# Substitutions in a nanobody modelled against a DUF559 protein

The target is a bacterial DUF559 domain-containing protein, or possibly one domain of it. Its site combines helices bearing nonpolar and charged side chains, exposed strands and polar loops.

Target sequence: MKENLKNLIKVTVRNLRKNQTKAEAKLWEALRGRQLQGKKFLRQFPIVFKWQNRERFIIADFYCHGAKLVVELDGGIHEQQKEYDELRDYVLKSLGLKVLRITNETIENDFEKALALIAFQLEK

Starting nanobody: QVQLVETGGGLVQAGGSLRLSCVASGGTSSIYIVGWFRQAPGKERDFVAGIDFDLETTYYQDSVKGRFTISRDNAKNTVYLQMNSLKPEDTAVYYCKAGPYPGKSLLSPYGVWGRGTLVTVSS

Structure prediction before any mutation:
């Protein structure tokens, strides 16, 4: 991996962890420390891949290696966004990862539902 | 610091065309993805189209696929939305959004919004 890409990833992850949204913070407090089904989650986790002969990266909001699960928080924009997320999801799925999207509204207004959705993916 | 200004909205008859412009200024070297969203009266803001500068790909909501085209003029720091075969259902305020973090989805809560431009499609 090129040195400038390594540095871009490092700075980006640092900034994201410093500037987390309220929904990200709420979910992280429930996932950290193996609190959900004993699974280890990481936040703002970089996933490096090749695209058109260049190294690129995606930063997952939350990642569980043991379940090969990426959890993505949506900023309140509805399901009509499927095509855009389809390419990002395609890349993650091609790397053997499951992708679960949860809206910020679900995190904020029905948090037990959010945890149940995640727990269901962990059991698969 | 990034600021986005939408232009090109207006009144058009069904079947007509408009081209929207999203002009970016202030810190534009940190823009990695741009999208168009729209909000009809009494509705939530919905995704329309996006362009990812890093993956060099474009994305469209199913209802606009084949009718709308998103494109970039990097020299002008401008992203366009060409809207053809317009329908009354396309009536909305159109907003552009720029995402400042590489590797994050346009749907994430991050980024900056323009002020919007009104598109009205009469039947």
């Amino acid at each position: 991996m090129k040195e400038n890409l390594k540095n871009l990833i490092k700075v980006t992850v640092r900034n994201l962890r410093k500037n987390q949204t309220k929904a990200e913070a709420k979910l992280w407090e429930a996932l950290r420390g193996r609190q959900l089904q004993g699974k280890k989650f990481l936040r703002q986790f970089p996933i490096v891949f090749k695209w058109q002969n260049r190294e690129r990266f995606i930063i997952a909001d939350f990642y569980c290696h043991g379940a090969k699960l990426v959890v993505e928080l949506d900023g309140g924009i509805h399901e009509q966004q499927k095509e855009y997320d389809e390419l990002r999801d395609y890349v993650l799925k091609s790397l053997g990862l499951k992708v679960l999207r949860i809206t910020n509204e679900t995190i904020e207004n029905d948090f037990e539902k959010a945890l149940a959705l995640i727990a269901f993916q962990l059991e698969k | 610091q990034v600021q986005l200004v939408e232009t090109g909205g207006g009144l058009v008859q069904a079947g007509g065309s408009l081209r929207l412009s999203c002009v970016a200024s202030g810190g534009t070297s940190s823009i990695y993805i741009v999208g168009w969203f729209r909000q009809a009266p009494g509705k939530e803001r919905d995704f329309v189209a996006g362009i990812d500068f890093d993956l060099e790909t474009t994305y469209y909501q199913d209802s606009v696929k084949g009718r709308f085209t998103i494109s970039r003029d990097n020299a002008k720091n401008t992203v366009y939305l060409q809207m053809n075969s317009l329908k009354p259902e396309d009536t909305a305020v159109y907003y552009c959004k720029a995402g400042p973090y590489p590797g994050k989805s346009l749907l994430s809560p991050y980024g900056v919004w323009g002020r919007g431009t009104l598109v009205t499609v009469s039947s």

Numbering is sequential along each chain and follows no antibody scheme. Every structure and effect described here was computed, and none was confirmed by experiment. Each mutant was built on, and compared with, the best design so far, called the reference.

## CDR2 and the target's helices

When introduced together, aspartate 54 to phenylalanine and threonine 57 to phenylalanine improved predicted binding. Asp54 had formed a salt bridge with target Arg56. Phe54 gave that up but kept a backbone hydrogen bond and packed against target Leu5, Arg56 and Phe57. The binder's own Phe57 settled against target Glu83, Tyr84 and Leu87, where threonine had made only glancing contact. Covering nonpolar surface probably outweighed the lost charge pair, though neither substitution was tested alone. This mutant became the reference.

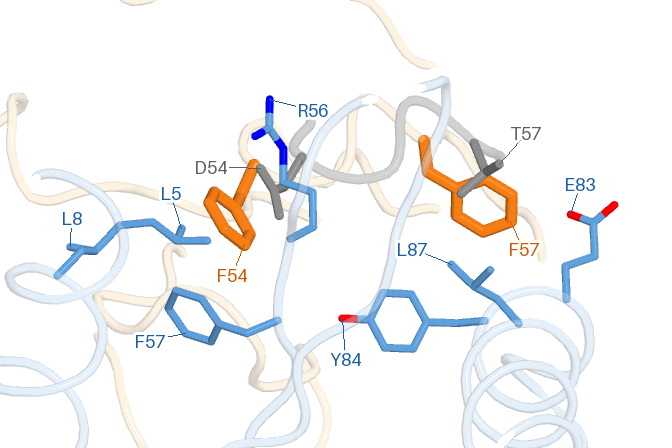
Aspartate 54 and threonine 57 to phenylalanine near target Leu5, Arg56, Phe57 and Tyr84, with old side chains gray, new ones orange and target residues blue. Throughout, dashed lines are the polar contacts of just the one model drawn; the text follows the consensus of the predictions, so the two can differ.

## CDR3 and neighbouring loops

Following tyrosine 32 to proline and tyrosine 101 to phenylalanine, the complex was predicted to be less stable. In CDR1, Tyr32 had grazed target Leu8, while proline made no lasting contact. In CDR3, Phe101 lay against target Thr12, Asn15 and Leu16 just as tyrosine had. These small differences did not explain the loss.

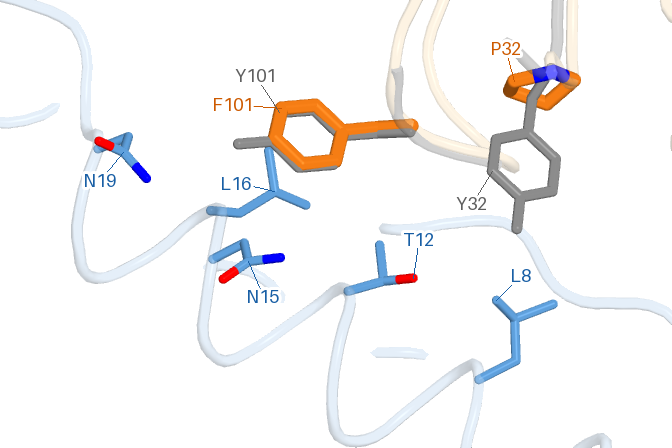
Tyrosine 32 to proline and tyrosine 101 to phenylalanine, with target Leu8, Thr12, Asn15 and Leu16.

The computed outcome for tyrosine 101 to tryptophan with leucine 106 to glutamate was a loss. The larger ring reached no new partners, and Glu106, like leucine, only brushed target Gln81. Binder Lys104 lost its hydrogen bond to the backbone of target Ile59. An added negative charge may also have been unwelcome near this acidic surface.

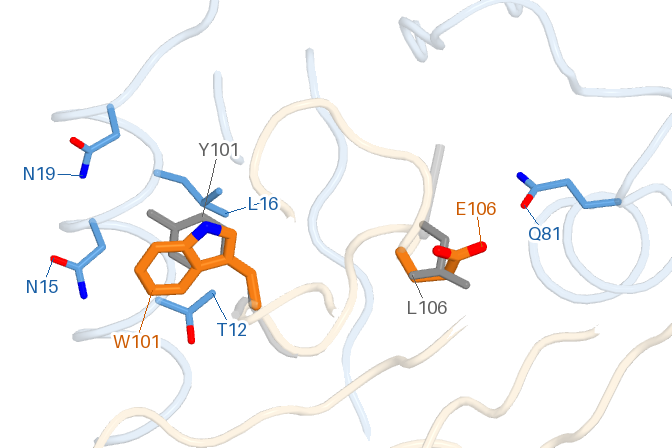
Tyrosine 101 to tryptophan and leucine 106 to glutamate, with target Thr12, Asn15, Leu16 and Gln81.

Following serine 105 to tryptophan and leucine 107 to serine, the modelled complex showed essentially unchanged binding. Trp105 kept serine's contact with target Tyr84 and added Ile58. Ser107 traded packing on target Gln81 for backbone hydrogen bonds to Gly75 and Glu79. Losses elsewhere, including binder Asp52's packing on Tyr84, may have offset these additions. The reference was retained.

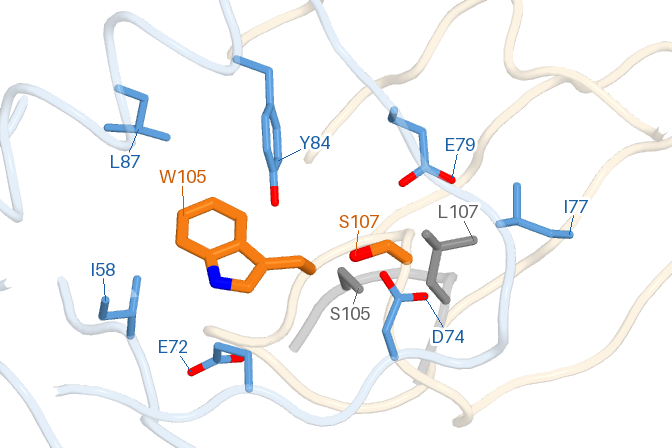
Serine 105 to tryptophan and leucine 107 to serine, with target Ile58, Glu79 and Tyr84.

Predicted affinity for the tyrosine 110 to glutamine mutant stayed about the same. Tyr110, in CDR3, had rested on target Leu16 and Thr21 and hydrogen-bonded to Glu24, whereas glutamine only skimmed them. Those contacts apparently contributed little, and the reference kept tyrosine.

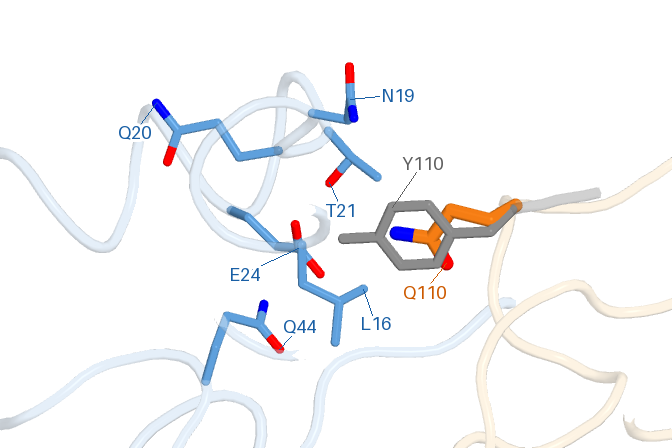
Tyrosine 110 to glutamine, with target Leu16, Asn19, Thr21 and Glu24.

## CDR2 and the CDR3 tip

If glutamate 56 were changed to aspartate, the prediction was that binding would be largely untouched. Both acids sat at the margin of CDR2, glutamate grazing target Gln52 and aspartate grazing Gln52 and Arg54. Shortening so loosely engaged a side chain evidently mattered little, and glutamate stayed.

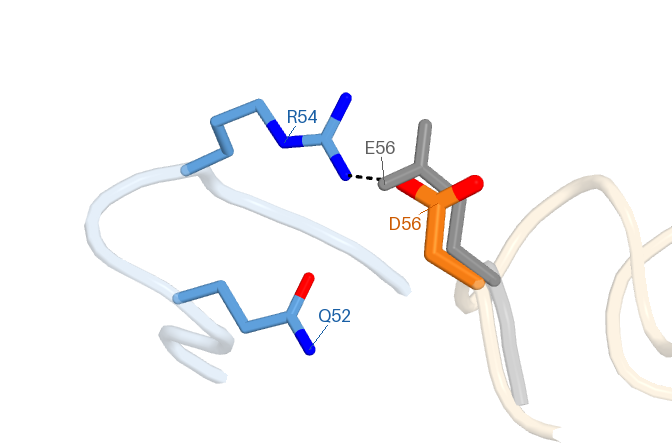
Glutamate 56 to aspartate, with target Gln52 and Arg54.

When introduced together, tyrosine 59 to alanine and proline 102 to valine impaired predicted binding. Tyr59, in CDR2, had spanned target Gln81, Glu83 and Tyr84, but alanine reached only Tyr84. Pro102 had nestled among target Leu8, Thr12 and Phe57, and valine lost Thr12. Either reduction in packing could have been responsible.

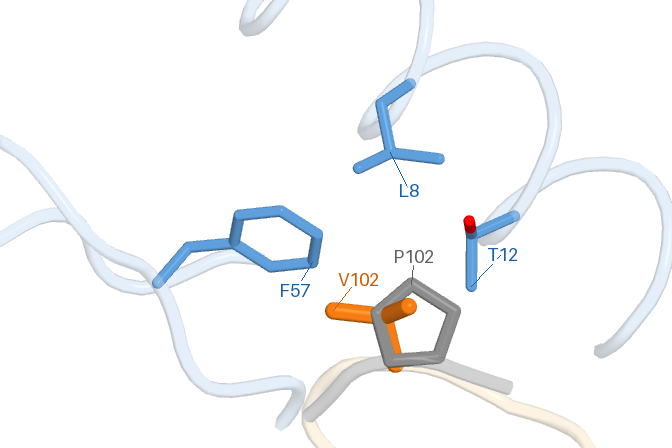
Proline 102 to valine, with target Leu8, Thr12 and Phe57.

Following proline 102 to phenylalanine and serine 105 to leucine, the complex was predicted to be far less stable. No reliable binding arrangement emerged, so the new contacts could not be read. Since position 105 had accommodated tryptophan earlier, the likelier culprit was the bulky ring in proline's niche.

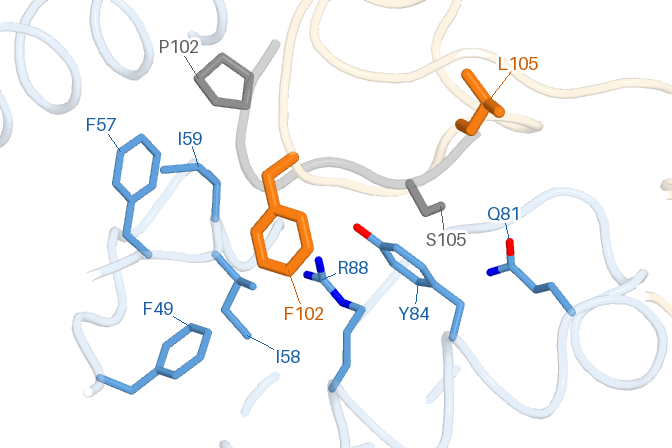
Proline 102 to phenylalanine and serine 105 to leucine, laid onto the reference pose near target Phe57, Ile58 and Tyr84.

## CDR3 beside the target's glycine loop

The computed outcome for leucine 107 to glycine was a gain. Leucine had leaned on target Gln81, while glycine formed a backbone-to-backbone hydrogen bond with target Gly75. The starting design had made that bond even with leucine, so a better explanation may be that a bulky nonpolar side chain suited this polar loop poorly. This mutant became the reference.

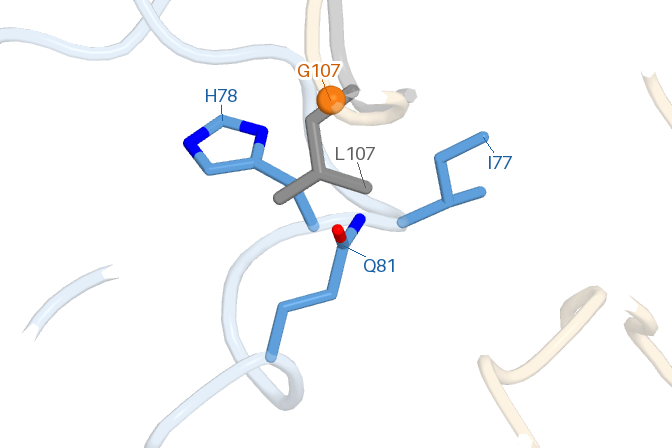
Leucine 107 to glycine, with target Ile77, His78 and Gln81.

Following glycine 107 to aspartate, the modelled complex showed about the same binding. Aspartate hydrogen-bonded to the backbone of target Gly75, Gly76 and Ile77, but sat close to the like charge of Asp74. Attraction and repulsion may have cancelled, and glycine was kept.

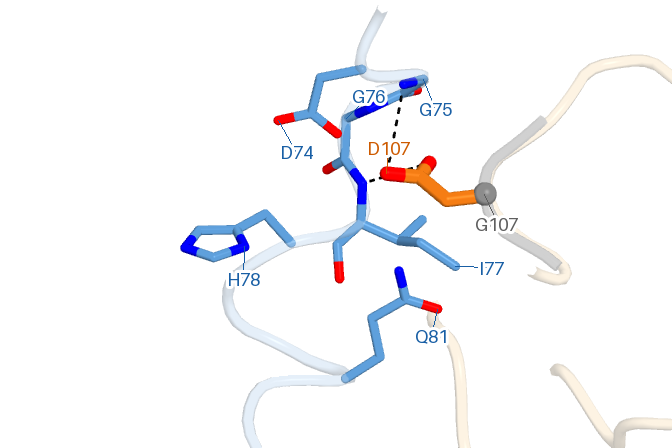
Glycine 107 to aspartate, with target Asp74, Gly75, Gly76 and Ile77.

## The CDR3 tip and the Tyr84 helix

Predicted affinity for the proline 102 to aspartate mutant went down sharply. Aspartate left proline's niche among target Leu8, Thr12 and Phe57, only skirting Thr12, Leu16 and Ile59. Neighbouring binder Tyr101 also lost its packing on Thr12. A charged group is costly to bury against nonpolar residues, and proline's rigidity may also have shaped the loop.

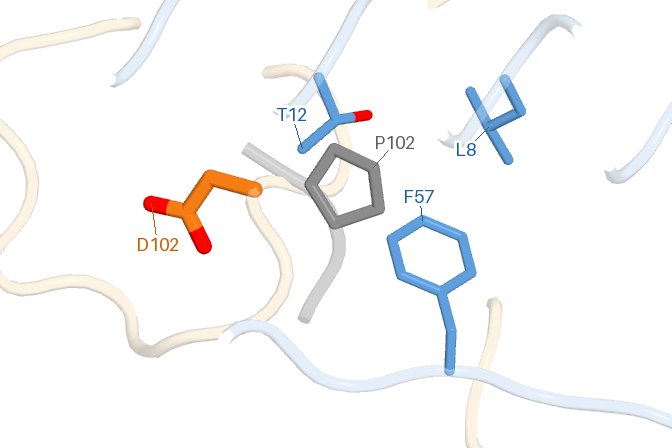
Proline 102 to aspartate, with target Leu8, Thr12 and Phe57.

If tyrosine 59 were changed to proline and lysine 104 to leucine, the prediction was that binding would be severely compromised. Pro59 touched only target Tyr84, losing the packing on Glu83 and Gln81 and the hydrogen bond that tyrosine made to Gln81 in this reference. Leu104 preserved lysine's packing on target Leu16 and Ile59 and gained a backbone bond to Tyr84. However, it lost the salt bridge to Asp61 and the hydrogen bonds to Gln44 and the Ile59 backbone. Both substitutions plausibly contributed.

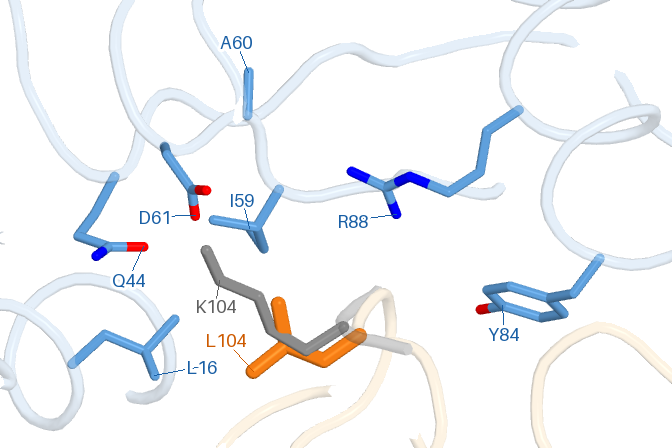
Lysine 104 to leucine, with target Leu16, Gln44, Ile59 and Asp61.

When introduced together, tyrosine 32 to isoleucine and proline 102 to aspartate greatly impaired predicted binding. Ile32 lost tyrosine's faint touch on target Leu8. Asp102 again left the niche, and binder Tyr101 slipped off target Thr12 and Leu16. Aspartate alone had already produced a large loss, so it probably dominated here.

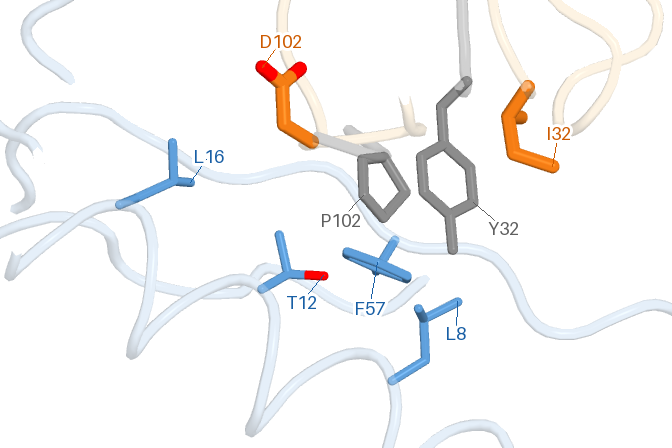
Tyrosine 32 to isoleucine and proline 102 to aspartate, with target Leu8, Thr12, Leu16 and Phe57.

Following tyrosine 32 to valine and tyrosine 59 to phenylalanine, the complex was predicted to be less stable. Val32 had no steady partner. Phe59 still packed on target Glu83 and Tyr84 but, lacking the hydroxyl, let go of Gln81. That suggested a role for the hydroxyl, although the valine could equally have been responsible.

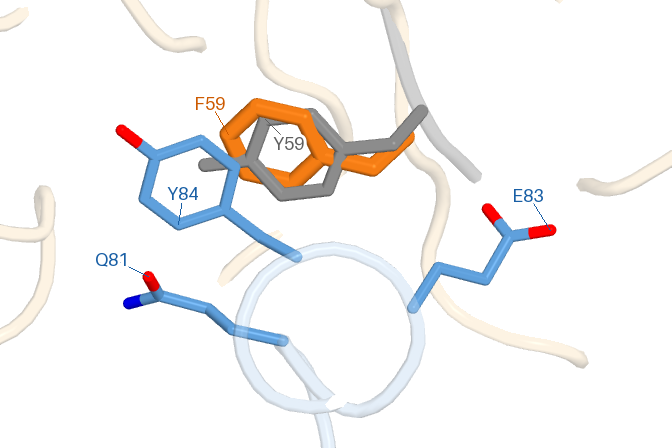
Tyrosine 59 to phenylalanine, with target Gln81, Glu83 and Tyr84.

The computed outcome for tyrosine 59 to serine was a loss. Serine reached only target Tyr84, and binder Phe57, Tyr60 and Lys65 all lost contacts with target Glu83. This single substitution showed that a hydroxyl on a short side chain could not replace tyrosine, whose ring probably steadied the surrounding interface.

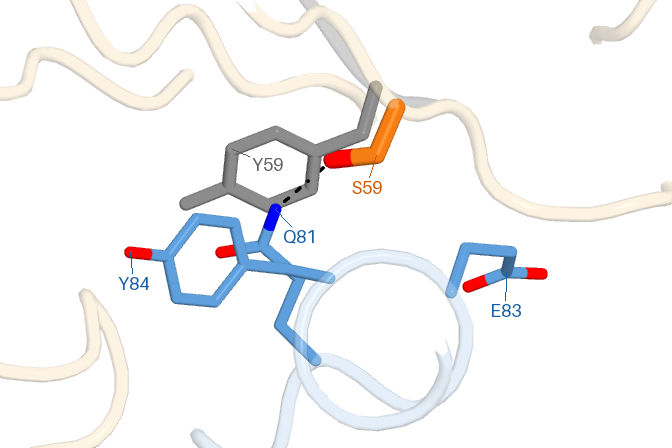
Tyrosine 59 to serine, with target Gln81, Glu83 and Tyr84.

## CDR2 and CDR3 near the target's acidic residues

Following threonine 58 to proline and serine 105 to lysine, the modelled complex showed improved binding. Position 58, in CDR2, only grazed target Glu83 before and after. Serine had rested on target Tyr84, whereas Lys105 packed along Gln81 and Tyr84 and formed salt bridges with Asp74 and Asp85, despite the nearby positive charge of target Arg101. The binder's Gly107 lost its bond to Gly75, while its Leu106 and Ser108 gained backbone bonds to target Gln81 and Glu79. Charge pairing was the likeliest source of the gain, but proline's share was not isolated. Both substitutions were kept.

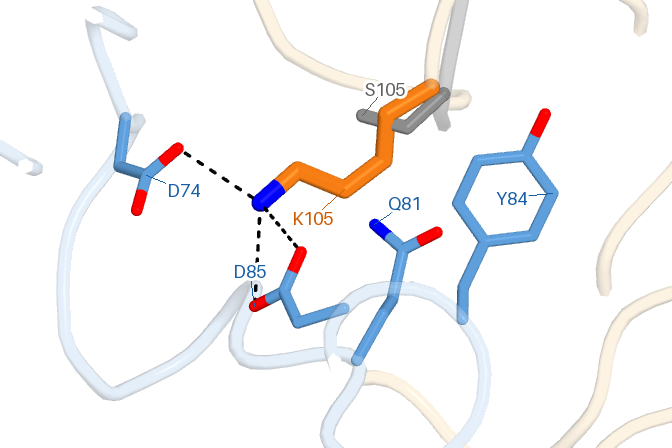
Serine 105 to lysine, with target Asp74, Gln81, Tyr84 and Asp85.

## The whole interface

That last mutant was the best design overall. Carrying Phe54, Phe57, Pro58, Lys105 and Gly107, it was predicted to bind far better than the starting nanobody, with a confidently modelled interface.

Final sequence: QVQLVETGGGLVQAGGSLRLSCVASGGTSSIYIVGWFRQAPGKERDFVAGIDFFLEFPYYQDSVKGRFTISRDNAKNTVYLQMNSLKPEDTAVYYCKAGPYPGKKLGSPYGVWGRGTLVTVSS

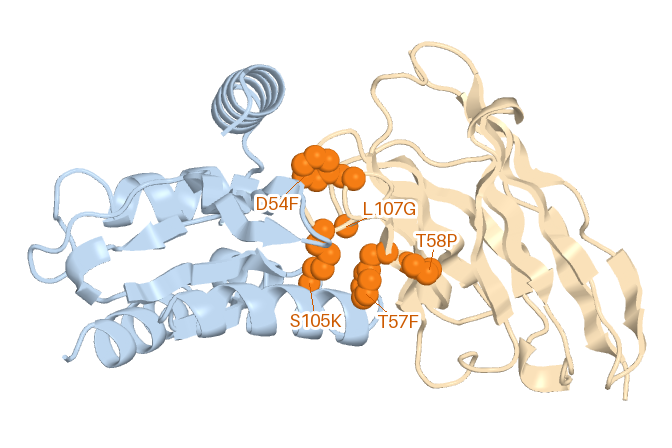
The final complex, with the target pale blue, the binder pale orange and side chains that differ from the start as orange spheres.

Against this target, the predictions favored an aromatic CDR2: Phe54 over target Leu5, Arg56 and Phe57, and binder Phe57 and Tyr59 along the helix bearing target Tyr84. In CDR3, they favored compact Pro102 against target Leu8, Thr12 and Phe57, with lysines at 104 and 105 facing target Asp61, Asp74 and Asp85, though neither lysine was tested in isolation. Position 107 did better with glycine than leucine and also accepted aspartate, while positions 56 and 110 tolerated the substitutions tried. The predictions argued against shrinking Tyr59, placing an acid or probably a large ring at 102, and removing the charge at 104. Every mutant lacking Tyr32 also fared worse, but each carried a second substitution, leaving that residue's importance unresolved.